The target is a DUF6941 family protein from Bacillales, possibly a single domain of it, and the binder is a nanobody of 122 residues. At the outset, the model cannot place the nanobody on the target with any confidence. Every structure and effect described here comes from computation, and none has been measured.

Target sequence: MNSQLLCCDNIEFNKQESYHVLGRVINRLDISTMPKVIEFYVLIKLFDIEPNKTYEVELQLKDSEERLFSYTEKIILYNRRMPEQVQGVDFSTPMKAVITKCGNYNVELFIDGKIATSYPIYVCN

Starting nanobody: QVQLVESGGGLVQAGGSLRLSCAASGSSISDYIMGWYRQAPGKQRELVAVIDSDGDTFYADSVEGRSTISSDNAKNTVYLQLSSLKPEDTAVYYCNAILPSWGQNGGGRGYWGQGTQVTVSS

Residues are numbered sequentially along each chain, without an antibody numbering scheme. Each trial makes its substitutions in the baseline, meaning the best design so far.

Should I expect G106R, in the nanobody's CDR3 loop, to boost binding? Yes, a boost is predicted, and the variant becomes the baseline. With glycine there is no reliable pose to inspect. The arginine lies against the target's F13 and R80 and hydrogen-bonds to its S18. A long side chain with a polar tip may give the loop an anchor that outweighs the like charge of R80.

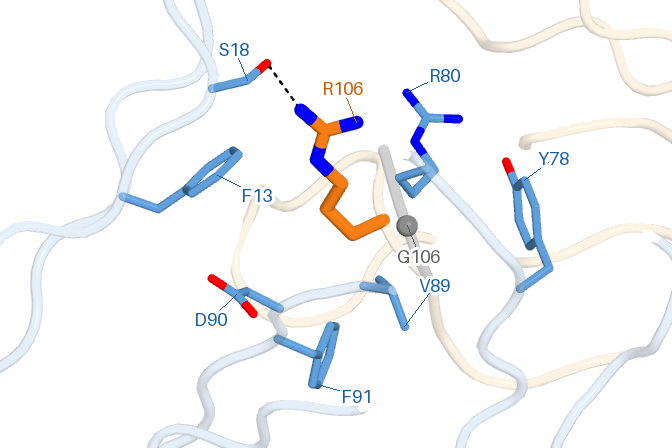
G106R is shown near target F13, S18 and R80, with the old side chain in gray, the new one in orange and target residues in blue. Throughout, dashed lines are the polar contacts of just the one model drawn; some don't hold up in repeat predictions, and the text doesn't count them.

Would you expect G107S with G108V, both in CDR3, to help this binder engage the target? No, the pair should hinder engagement severely. In the baseline, G107 skims the target's I75, I76, L77 and F91, while G108 forms a backbone-to-backbone hydrogen bond with I76. The variant has no dependable pose. Glycine may let the loop approach this strand closely, although neither substitution is tested alone.

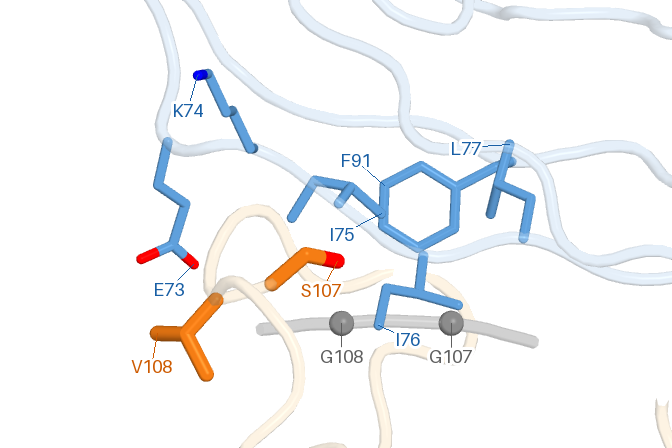
G107S and G108V are overlaid on the baseline's pose beside target I75, I76, L77 and F91.

Would the CDR3 variant N105D be preferred over the baseline? No, the baseline is predicted to bind far better. N105 only grazes the target's F13, Y78 and R80, yet with aspartate the model no longer settles on a pose. Such light contacts do not explain so large a loss.

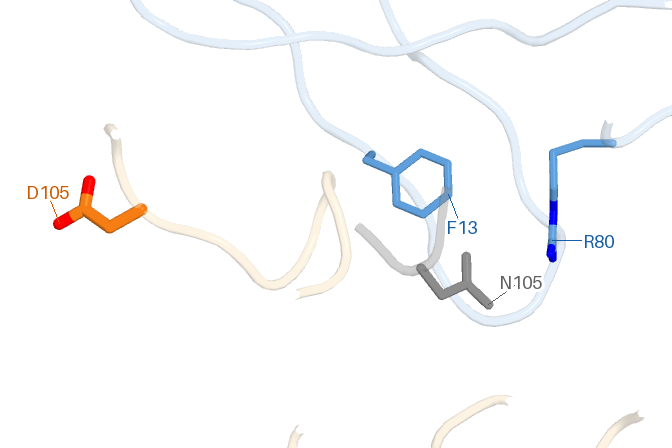
N105D is laid onto the baseline's pose near target F13 and R80.

Should I expect stronger binding from S53T in CDR2 together with W102Y in CDR3? Yes, a gain is likely, and both substitutions carry forward. Serine and threonine at 53 each just brush the target's K15. At 102, tryptophan rests against the target's Y41 and P94, whereas tyrosine rests against T93 and P94. Elsewhere, the binder's R109 loses contact with target E73, and its W112 with target I76. The smaller ring may fit this strand better, but the credit belongs to the pair.

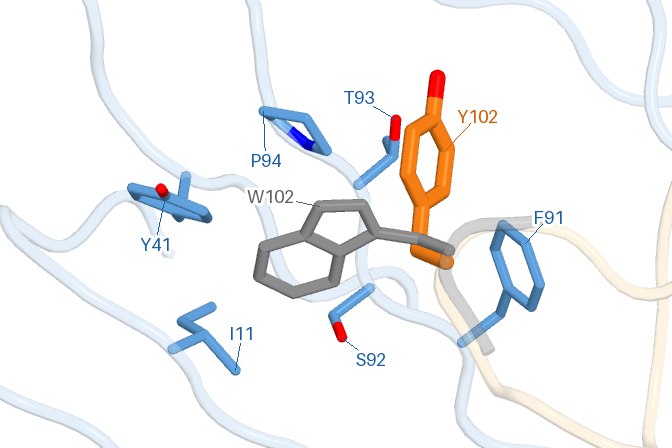
W102Y is shown with target Y41, T93 and P94.

Would you expect N96D and I98L, at the start of CDR3, to help engagement? No, they should hinder it greatly. N96 has only a glancing contact with the target's I76, while I98 nestles against I76 and Y78. With both changed, the pose becomes uncertain. Either a charge beside this hydrophobic patch or leucine's different branching could be responsible.

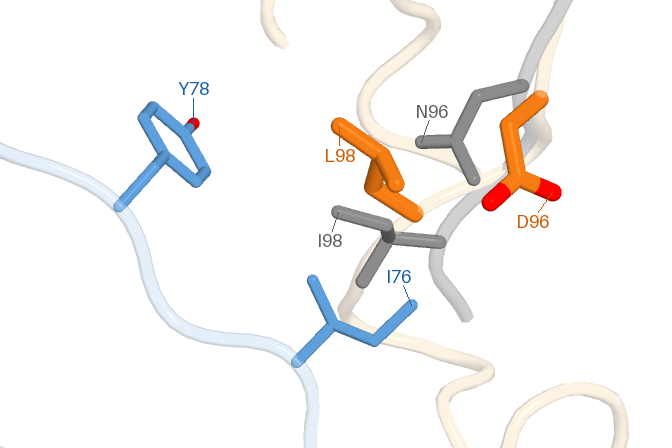
N96D and I98L are overlaid on the baseline's pose next to target I76 and Y78.

Would a variant with Q104S in CDR3 be preferred for engaging the target? No, the baseline is expected to bind much better. Q104 fits against the target's F13, F91 and S92, and hydrogen-bonds to both the backbone and the side chain of S92. The serine variant cannot be placed reliably. Serine is polar too, but it is probably too short to reach the same partners.

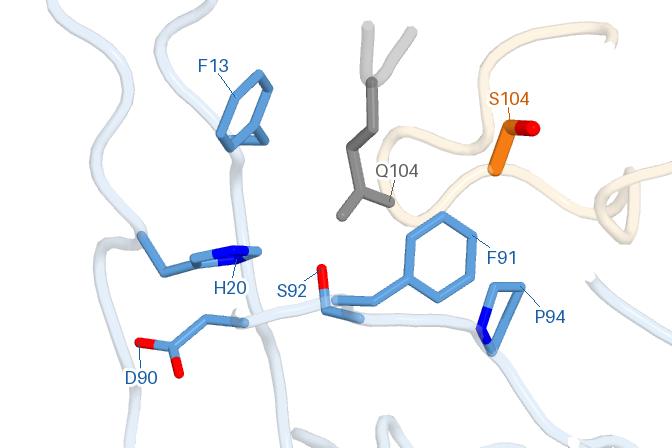
Q104S is laid onto the baseline's pose among target F13, F91 and S92.

Should I expect N105D to boost binding now that the baseline carries T53 and Y102? No, expect a steep decline. This time a pose survives. Both side chains lie against the target's K15, but the backbone hydrogen bond between position 105 and target R80 disappears, as does the bond from the binder's S101 to target E73. The binder's R109 and W112 regain their contacts with E73 and I76, which suggests that the loop shifts. An acid near lysine and arginine looks attractive, yet it fares badly in both backgrounds.

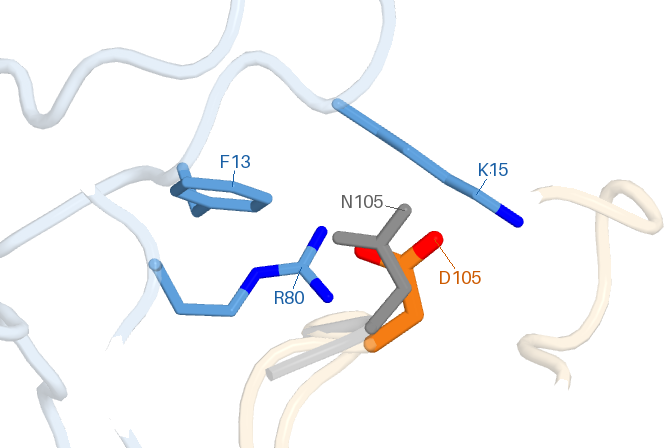
N105D is shown with target F13, K15 and R80.

Would you expect the CDR3 substitutions G103F and G108Y to help the binder engage? No, engagement should suffer heavily. G103 lightly meets the target's F13 and K15, and G108 makes the backbone bond to I76. With rings at both positions, no trustworthy pose emerges. Both variants that replace G108 fare badly, which fits a need for glycine there, but each also replaces another glycine.

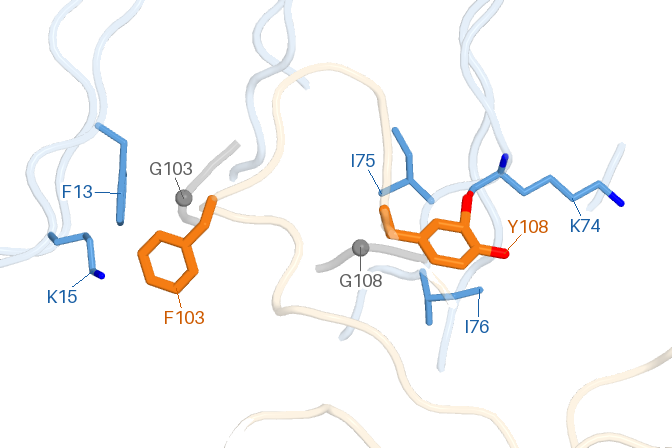
G103F and G108Y are shown with target F13, K15 and I76.

Would D52Y in CDR2, combined with Q104L, be preferred over the baseline? No, the baseline binds far better in the prediction. D52 forms a salt bridge with the target's R80, which uncharged tyrosine cannot make, and leucine lacks the amide that Q104 offers to target S92. The model is unsure where this variant sits, and either loss might account for that.

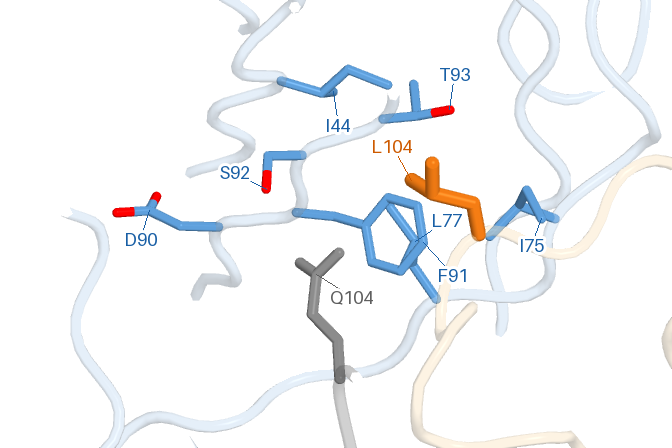
Q104L is overlaid on the baseline's pose near target F91, S92 and T93.

Should I expect Q104M alone to boost binding? No, a large drop is predicted. Methionine has roughly glutamine's reach and could in principle cover the target's F13 and F91, but it cannot reproduce the amide's hydrogen bonds to S92. Confidence in the pose is lost, so length alone seems insufficient here.

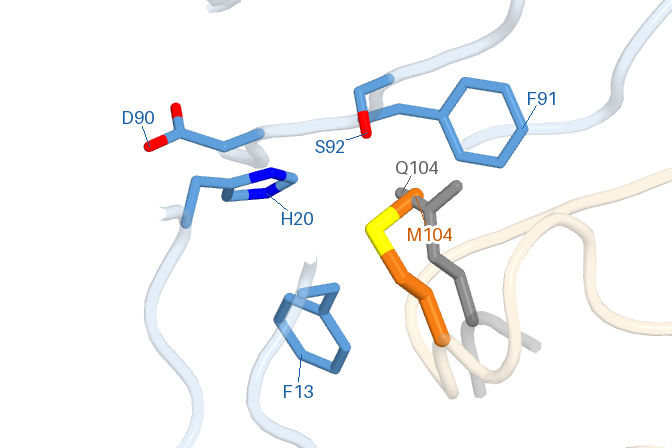
Q104M is shown with target F13, F91 and S92.

Would you expect S101L, in CDR3, to help this binder engage the target? Yes, it should help, and leucine joins the baseline. S101 hydrogen-bonds to the target's E73 and touches F91, whereas L101 simply leans against E73. That hydrogen bond appears dispensable. Leucine may cover the carbon portion of the glutamate more effectively, though the contacts do not establish this.

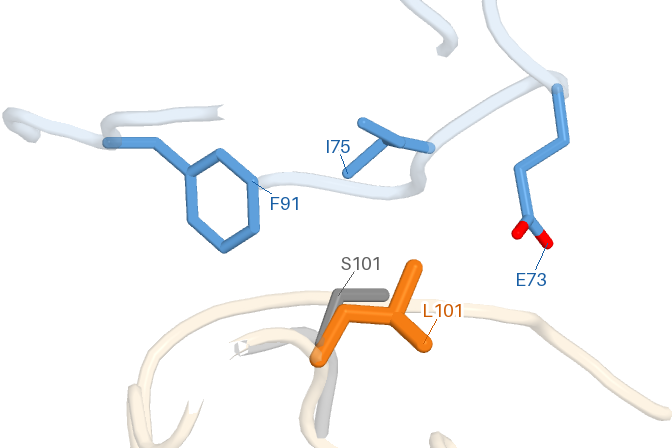
S101L is shown with target E73, I75 and F91.

Would the N96F variant be preferred for engaging the target? Yes, it is predicted to bind better, and it becomes the baseline. N96 only skims the target's I76, and F96 makes no consistent contact with the target. The binder's Y37 also loses its contact with target T54. These changes do not explain the gain, which may come from the ring supporting the base of CDR3.

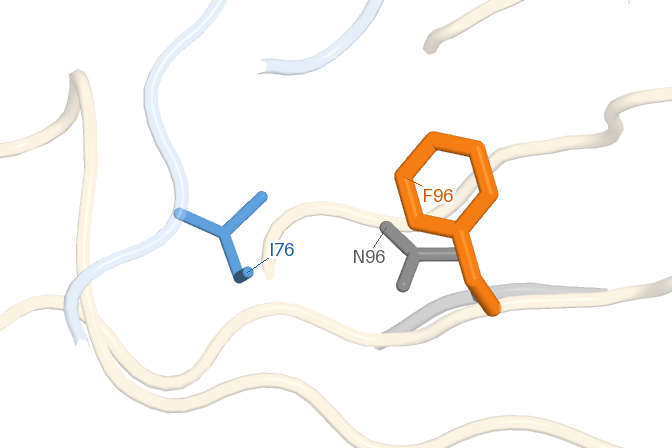
N96F is shown with target I76.

Should I expect Q104H with N105Y to boost binding? No, expect a sharp decline. H104 keeps glutamine's contacts with the target's F13, F91 and S92, including the hydrogen bonds, and adds H20. N105 grazes target F13, K15 and R80 in this baseline, while Y105 sits against K15 and bonds to R80 through its backbone. Meanwhile, the binder's R106 loses touch with target V89. The contacts offer little explanation for so large a fall, and they show that keeping hydrogen bonds does not guarantee a good prediction.

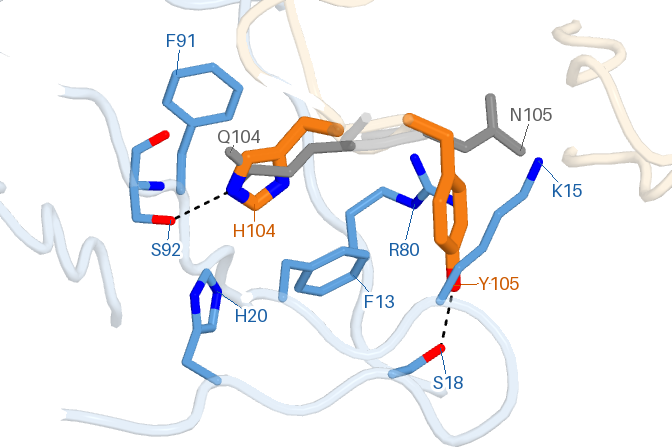
Q104H and N105Y are shown with target F13, K15, H20, R80, F91 and S92.

Would you expect R106F to help engagement? No, it should hinder engagement, though less drastically. R106 lies along the target's F13, R80 and V89 and hydrogen-bonds to S18, despite the positive R80 and R81 nearby. Phenylalanine keeps the packing, extends it to D90 and F91 and removes the like charge, but gives up the bond to S18. The polar tip seems to be worth more than the extra coverage.

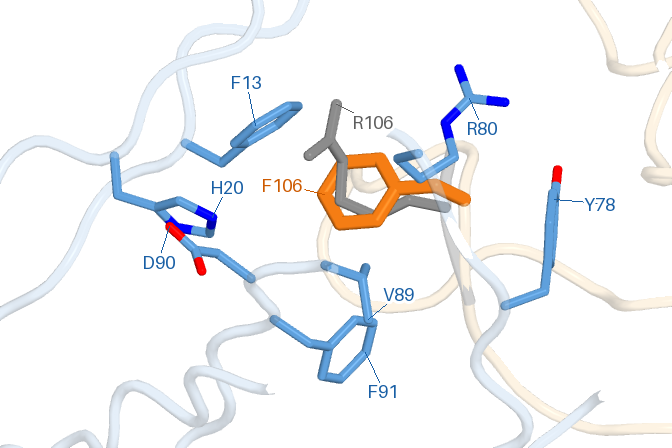
R106F is shown with target F13, R80, V89, D90 and F91.

Would the CDR2 variant D54W be preferred over the baseline? No, the baseline is modelled as a much better binder. D54 makes only faint contact with the target's K15, yet the tryptophan variant has no convincing pose. The negative charge may complement this basic edge of the target, or the large ring may crowd it.

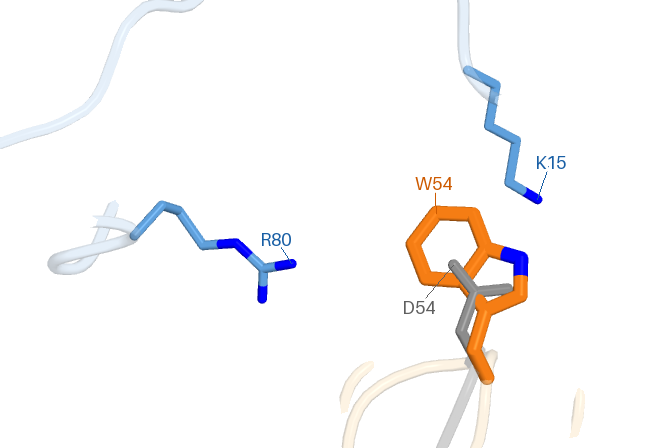
D54W is laid onto the baseline's pose near target K15 and R80.

The best design overall carries S53T, N96F, S101L, W102Y and G106R. It is predicted to bind far better than the start, and its interface is modelled with confidence.

Final nanobody: QVQLVESGGGLVQAGGSLRLSCAASGSSISDYIMGWYRQAPGKQRELVAVIDTDGDTFYADSVEGRSTISSDNAKNTVYLQLSSLKPEDTAVYYCFAILPLYGQNRGGRGYWGQGTQVTVSS

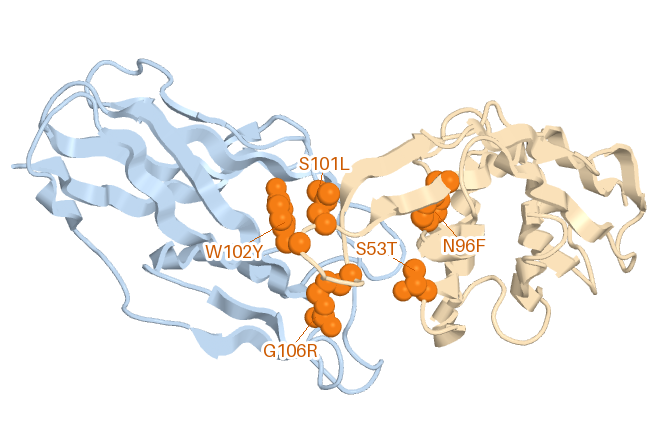
The whole final complex shows the target in pale blue, the binder in pale orange and the side chains that differ from the start as orange spheres.

Against this target, the predictions favor a CDR3 that combines packing with well-placed polar groups. They favor glutamine at 104 to bond with target S92 beside F13 and F91, arginine at 106 to reach S18, and leucine at 101 against E73. Phenylalanine is preferred at 96, apparently for indirect reasons. Tyrosine at 102, introduced together with T53, covers target F91, T93 and P94.

Around that core, the binder's I33, V50, I98 and W112 provide hydrophobic cover for the target's I76 and Y78 patch, and G108 pairs with the I76 backbone. The binder's D52 and R109 form salt bridges with target R80 and E73, respectively. Framework residues R45, E46 and L47 meet the target loop at N52 and T54. None of these supporting positions is tested alone.

The predictions disfavor serine or methionine at 104, aspartate at 105, phenylalanine at 106 and tryptophan at 54. They also disfavor the paired changes that replace the CDR3 glycines at 103, 107 and 108, along with N96D plus I98L, D52Y plus Q104L, and Q104H plus N105Y. Even positions with little direct contact, such as 54 and 105, deserve caution.